Student: The target is a bacterial carrier domain-containing protein.

Target sequence: MNSDGSAAPISALNRDQIRELLTQVLAAQGKDLPAGESAELAAIGFRSLDFSELALRVEDEIGRELNFDAPGLRTIRTVGDVLDFLTELQDPA

Starting minibinder: PSLEELLKKVEGPEGREPIEFLIRKGYSREDAIKFLKMFMRLFYQIAKQGPELGKELFDDFISVYESAGEKEAVESLKEFKKLIFN

Predicted starting complex, target first:
């Protein structure tokens, strides 16, 4: 049985796994991620640079590049929006 | 330009200053290049679907560099913005 910390490739991260990575990105900056998904990214101080760091960590976990052709355009305003978007970016082309 | 041409420019002179900023923030050169390429892949797609929103979001990214006083990187990113959004 694999335990936590296995480097085995996984096909995709679920929302809880993406949220954990987001927590880590914010914690590296001394910031807390509020409970729930309704918090606005601007209020947390989450910027485009932080999204790119989060996305890079997702790519590292799944062992492949994210597919930016897969999802449609959307406004990303809240924590939930980021989780939705990164979930969709993991779909194959 | 095609996405492939855009990504090649990241590794060319056009991407040098934005990449150097990321290296100063603690990224390896390999990761800084991957970061900037991922950013360009994202905005290439956004530009096809909603260029007005895309320009606003790209400007937010540029503002990070502006706040850090990275004037040459800002100019380089403005050129990428022009290539992506025309």
């Amino acid at each position: 049985m694999n335990s936590d910390g296995s480097a085995a490739p996984i096909s995709a991260l679920n929302r809880d796994q993406i949220r954990e990575l987001l927590t880590q990105v914010l914690a590296a900056q001394g910031k807390d991620l509020p409970a729930g998904e309704s918090a606005e990214l601007a209020a947390i101080g989450f910027r485009s640079l932080d999204f790119s760091e989060l996305a890079l960590r997702v790519e590292d976990e799944i062992g492949r590049e994210l597919n930016f052709d897969a999802p449609g355009l959307r406004t990303i305003r809240t924590v939930g929006d980021v989780l939705d978007f990164l979930t969709e970016l993991q779909d194959p082309a | 330009p095609s996405l492939e041409e855009l990504l090649k420019k990241v590794e060319g002179p056009e991407g040098r200053e934005p990449i150097e900023f990321l290296i100063r923030k603690g990224y390896s050169r390999e990761d800084a290049i991957k970061f900037l390429k991922m950013f360009m892949r994202l905005f290439y797609q956004i530009a096809k679907q909603g260029p007005e929103l895309g320009k606003e979001l790209f400007d937010d990214f540029i503002s990070v560099y502006e706040s850090a006083g990275e004037k040459e990187a800002v100019e380089s990113l403005k050129e990428f913005k022009k290539l992506i959004f025309n």

All structures and binding effects here are predictions from modelled interfaces, with nothing measured.

The first round is G50D. How does it fare?

Tutor: It gives a better predicted binder. Gly50, in a binder loop, only grazes target Leu73, whereas Asp50 forms a salt bridge with target Arg74. That charge pairing probably explains the gain. The variant becomes the parent sequence, the best so far, on which further substitutions are made.

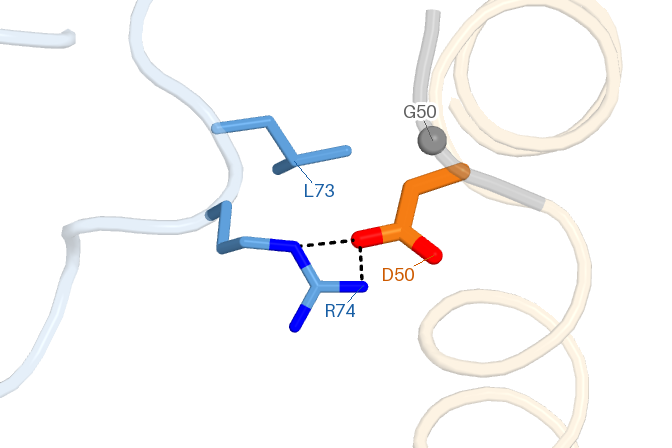
G50D beside target Leu73 and Arg74, with the old side chain gray, the new one orange and target residues blue. Each close-up shows one of several predicted models, with close polar atoms joined by dashes; the text counts only contacts that most of the models share.

Student: What about F35L+E79K?

Tutor: The pair is predicted to be very helpful, and both are kept. In binder helix 3, Leu35 lies against target Leu49, Ser52, Glu53 and Leu56, as Phe35 did. Position 79, in helix 5, has no lasting target contact either way. Binder Gln45 and Gln49 gain hydrogen bonds to the target's Phe68 backbone. The smaller leucine may let the helix settle better, but neither substitution can be credited alone.

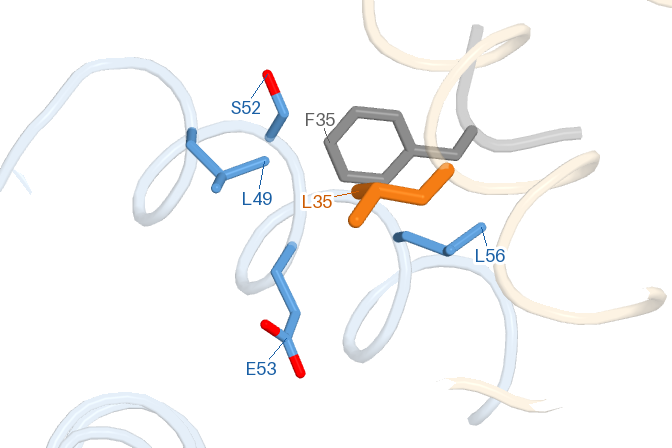
F35L with target Leu49, Ser52, Glu53 and Leu56.

Student: And D50L+L53I?

Tutor: This is a much poorer predicted binder. Leu50 touches target Leu73 and Arg74 but cannot form the salt bridge, while Ile53 in helix 4 loses the packing Leu53 had with both. Either loss could matter.

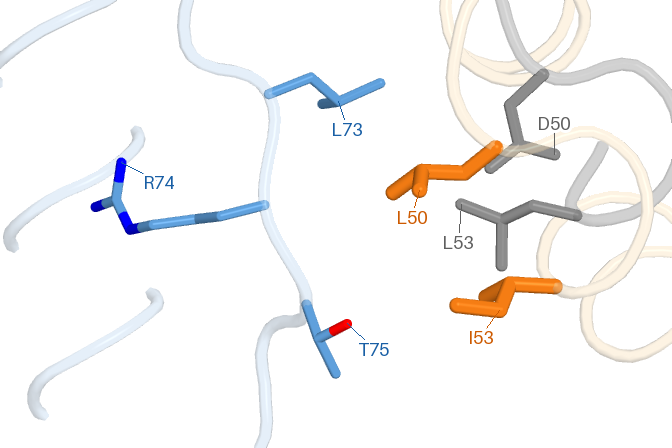
D50L+L53I near target Leu73, Arg74 and Thr75.

Student: What does M38R do?

Tutor: It is predicted to be harmful. Met38 in helix 3 rests against target Ala55, Leu56, Glu59 and Phe68. Arginine gives up Ala55 and bonds with target Glu59 and the Leu66 backbone, but binder Arg41 loses those same bonds. It seems merely to displace its neighbour.

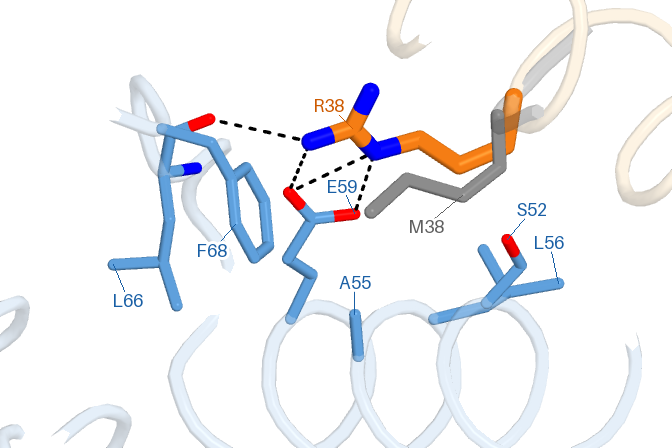
M38R among target Ala55, Leu56, Glu59, Leu66 and Phe68.

Student: How does E52K compare with the parent sequence?

Tutor: It makes a poorer predicted binder. Glu52 in helix 4 just brushes target Arg74, and lysine has no stable target contact. A positive charge may be unwelcome so near that arginine.

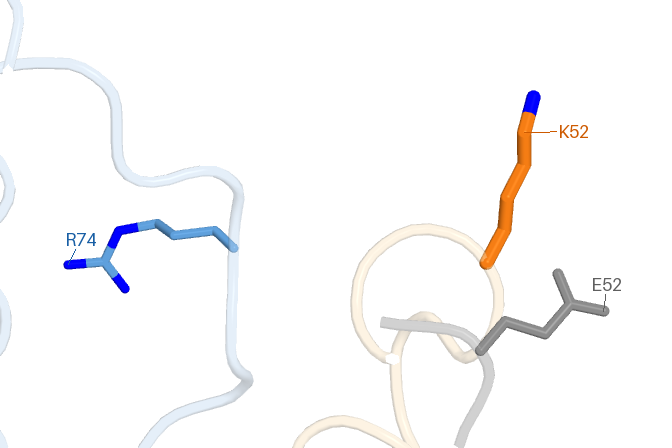
E52K and target Arg74.

Student: What happens in the round with K34R+M38L?

Tutor: Together they are predicted to be harmless but no help, so the parent sequence stays. In helix 3, Arg34 turns lysine's glancing contacts into packing with target Leu56 and a salt bridge to target Asp60. Leu38 keeps methionine's partners and adds target Ser52. Binder Gln45 and Gln49 lose their hydrogen bonds to target Phe68, perhaps offsetting the gains.

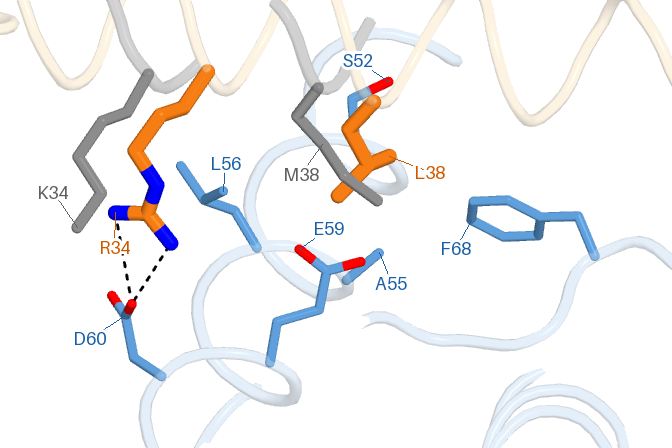
K34R+M38L with target Ser52, Ala55, Leu56, Glu59, Asp60 and Phe68.

Student: And F61Y?

Tutor: That substitution is predicted to be harmful. Phe61 in helix 4 sits against target Leu49, and its backbone hydrogen-bonds to target Ser48. Tyrosine touches both but loses the bond, possibly because accommodating its hydroxyl shifts the helix.

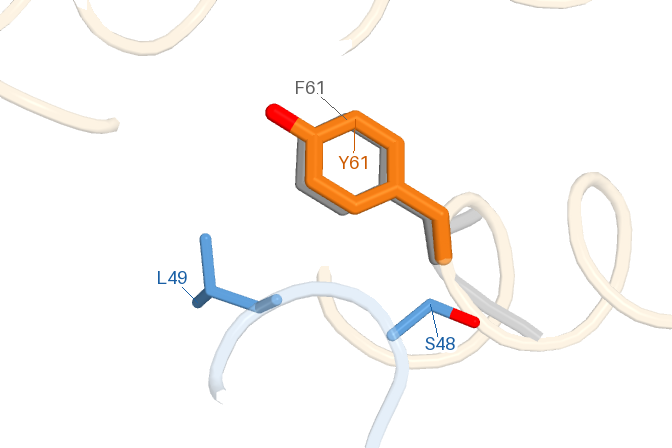
F61Y beside target Ser48 and Leu49.

Student: What comes of L53G+S63Q?

Tutor: A far poorer predicted binder. Glycine removes the packing against target Leu73 and Arg74, and Gln63 drops serine's hydrogen bond to target Arg47. Binder Asp50 loses its salt bridge too. Glycine may also loosen helix 4, where both substitutions sit, though their effects can't be separated.

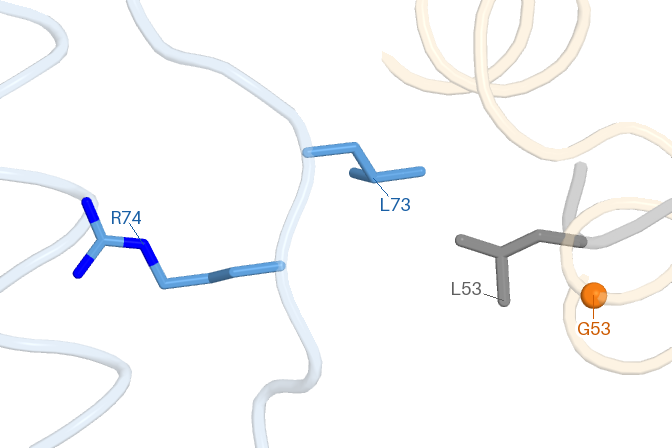
L53G with target Leu73 and Arg74.

Student: How about Q45R?

Tutor: It is predicted to be very harmful. Arg45 in helix 3 still leans on target Phe68 but lacks glutamine's hydrogen bond to its backbone, and the bridge from binder Asp50 to target Arg74 disappears. The longer, charged side chain may fit this target loop badly.

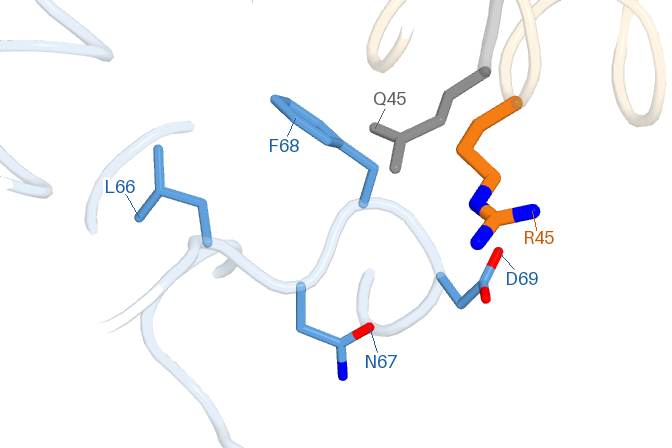
Q45R alongside target Leu66, Asn67, Phe68 and Asp69.

Student: What is the outcome for Y27K+D50G?

Tutor: The variant is a poorer predicted binder. In a binder loop, Lys27 replaces tyrosine's packing and hydrogen bond with a salt bridge to the same partner, target Glu53. Gly50 forfeits the bridge to target Arg74. Undoing the first round could explain the decline, so lysine's own effect is unclear.

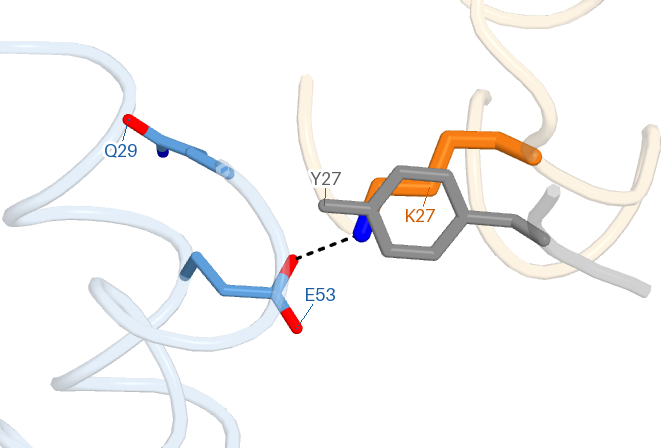
Y27K near target Gln29 and Glu53.

Student: And L35I?

Tutor: The predicted harm is large. Of leucine's partners, target Leu49, Ser52, Glu53 and Leu56, isoleucine keeps only Leu56. It branches closer to the backbone, which probably prevents the same fit despite its equal size.

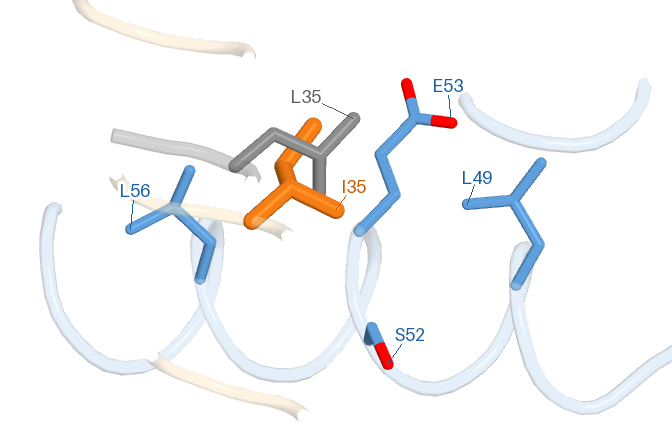
L35I with target Leu49, Ser52, Glu53 and Leu56.

Student: What does F39A give?

Tutor: A much better predicted binder, and the new parent sequence. Phe39 in helix 3 only skims target Ser48 and Ser52, and alanine only Ser52, so direct contacts explain little. Removing bulk may let the binder seat better: its Lys48 and Gln49 gain contacts with target Asp69, although some other hydrogen bonds go.

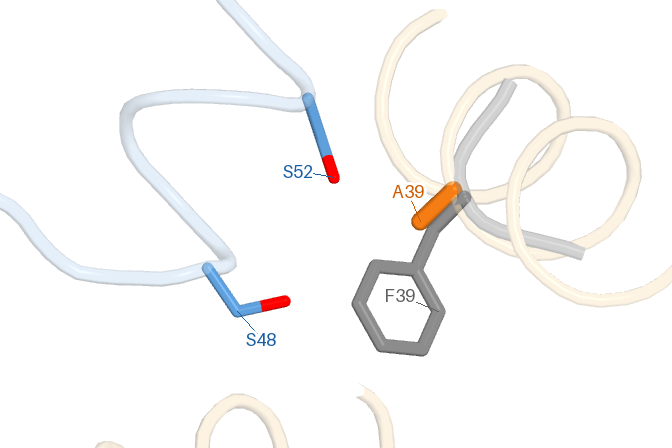
F39A beside target Ser48 and Ser52.

Student: How does S63E do?

Tutor: It is predicted to be neutral and isn't kept. Serine's hydrogen bond to target Arg47 gives way to a faint contact, with no salt bridge despite the opposite charges. A new bridge from binder Glu56 to target Arg74 may compensate.

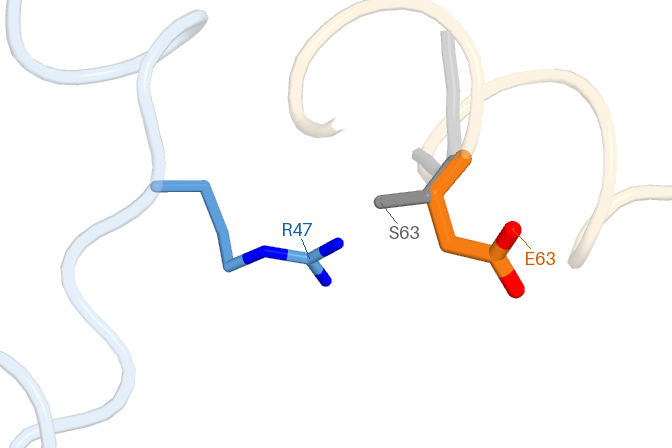
S63E and target Arg47.

Student: What about Q45S?

Tutor: It yields a poorer predicted binder. Serine keeps the hydrogen bond to the target's Phe68 backbone and adds one to target Asp69, but loses glutamine's packing along Asn67 and Asp69. Covering this loop seems to matter as well as bonding to it.

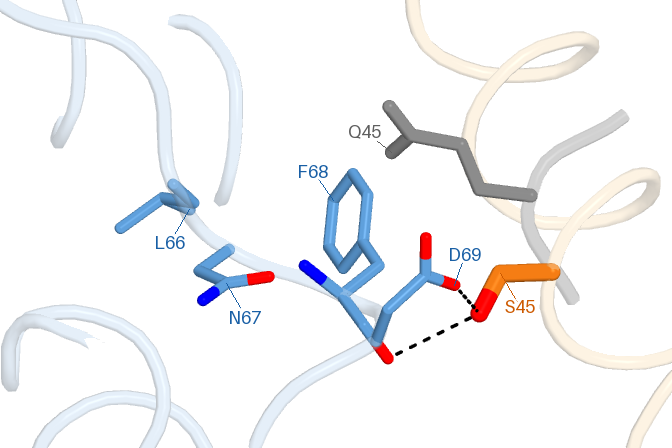
Q45S alongside target Leu66, Asn67, Phe68 and Asp69.

Student: And the round with K34L?

Tutor: It is predicted to be harmless, and the parent sequence stands. In that parent, Lys34 lies on target Leu56 and pairs with target Asp60, while leucine hardly reaches Leu56. The salt bridge appears dispensable.

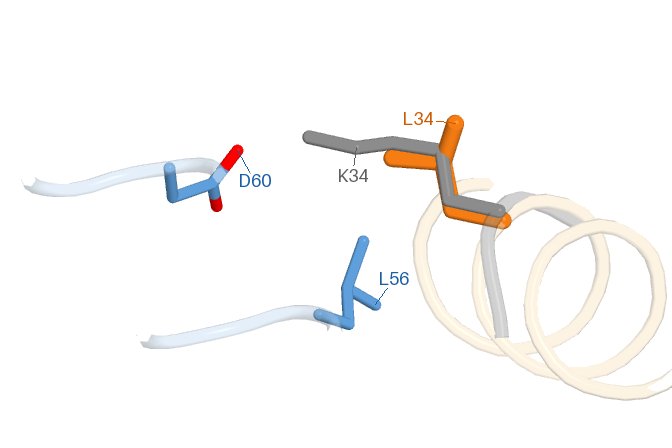
K34L near target Leu56 and Asp60.

Student: What is the effect of A39E?

Tutor: It makes a far poorer predicted binder. Glu39 presses against target Ser52 and hydrogen-bonds to it, where alanine scarcely touched. Binder Leu42 loses that serine, and binder Lys48 loses target Asp69. Crowding or burying a charge probably costs more than the bond returns.

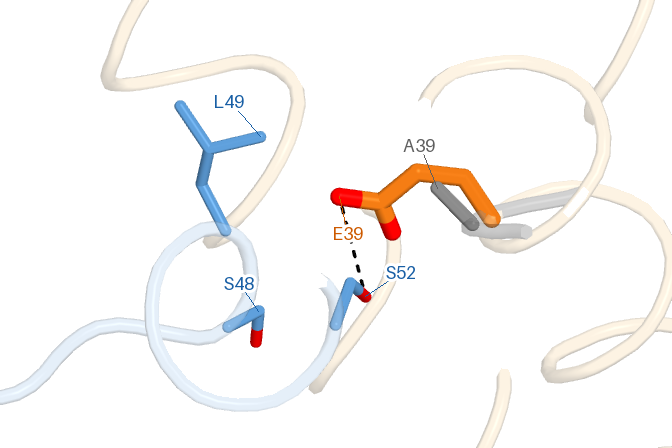
A39E with target Ser48, Leu49 and Ser52.

Student: How about L35R?

Tutor: The result is a comparable predicted binder, which isn't carried forward. Arginine trades packing against target Leu49, Ser52 and Glu53 for a salt bridge to Glu53 and contact with Leu56. It also approaches the like-charged target Arg57, and binder Tyr27 loses its hold on Glu53. Gains and losses seem to cancel.

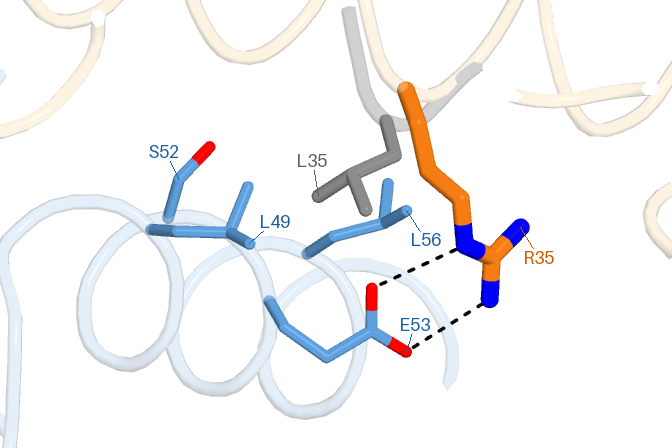
L35R among target Leu49, Ser52, Glu53 and Leu56.

Student: And K34R+A39L?

Tutor: This pair is predicted to be very harmful. Arg34 keeps lysine's contacts, while Leu39 reaches beyond alanine to meet target Ser48, Leu49 and Ser52, and binder Leu42 again loses Ser52. Bulk at 39 is the likelier cause, given how phenylalanine and glutamate fare, but this round doesn't isolate it.

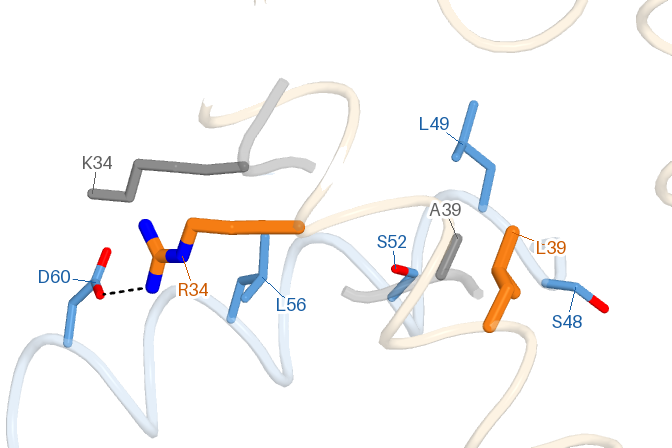
K34R+A39L with target Ser48, Leu49, Ser52, Leu56 and Asp60.

Student: Which design ranks highest overall?

Tutor: G50D+F35L+E79K+F39A, a far better predicted binder than the start.

Its sequence: PSLEELLKKVEGPEGREPIEFLIRKGYSREDAIKLLKMAMRLFYQIAKQDPELGKELFDDFISVYESAGEKEAVESLKKFKKLIFN

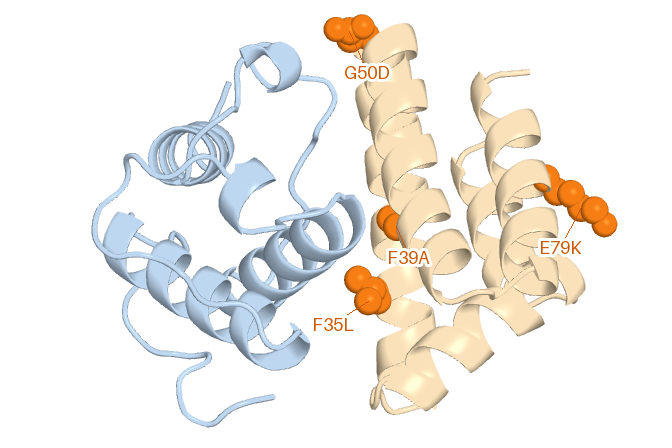
The final complex, with the target pale blue, the binder pale orange and side chains that differ from the start as orange spheres.

Student: So what does this target want from a binder?

Tutor: The predictions favor an interface carried by binder helices 3 and 4. They prefer leucine at 35 against target Leu49 and Ser52, a flexible nonpolar residue like Met38 near target Leu56 and Phe68, Leu53 against target Leu73 and Arg74, and Phe61 on target Leu49. Position 39 does best with small alanine. The favored polar residues are Gln45 along the target's Phe68 loop and Asp50 facing target Arg74. Positions 34 and 63 look more forgiving, and 35 tolerates arginine.

The predictions disfavor bulk at 39, isoleucine at 35, arginine at 38 or 45, serine at 45, lysine at 52 and tyrosine at 61. They also suggest judging any new contact by what it costs its neighbours.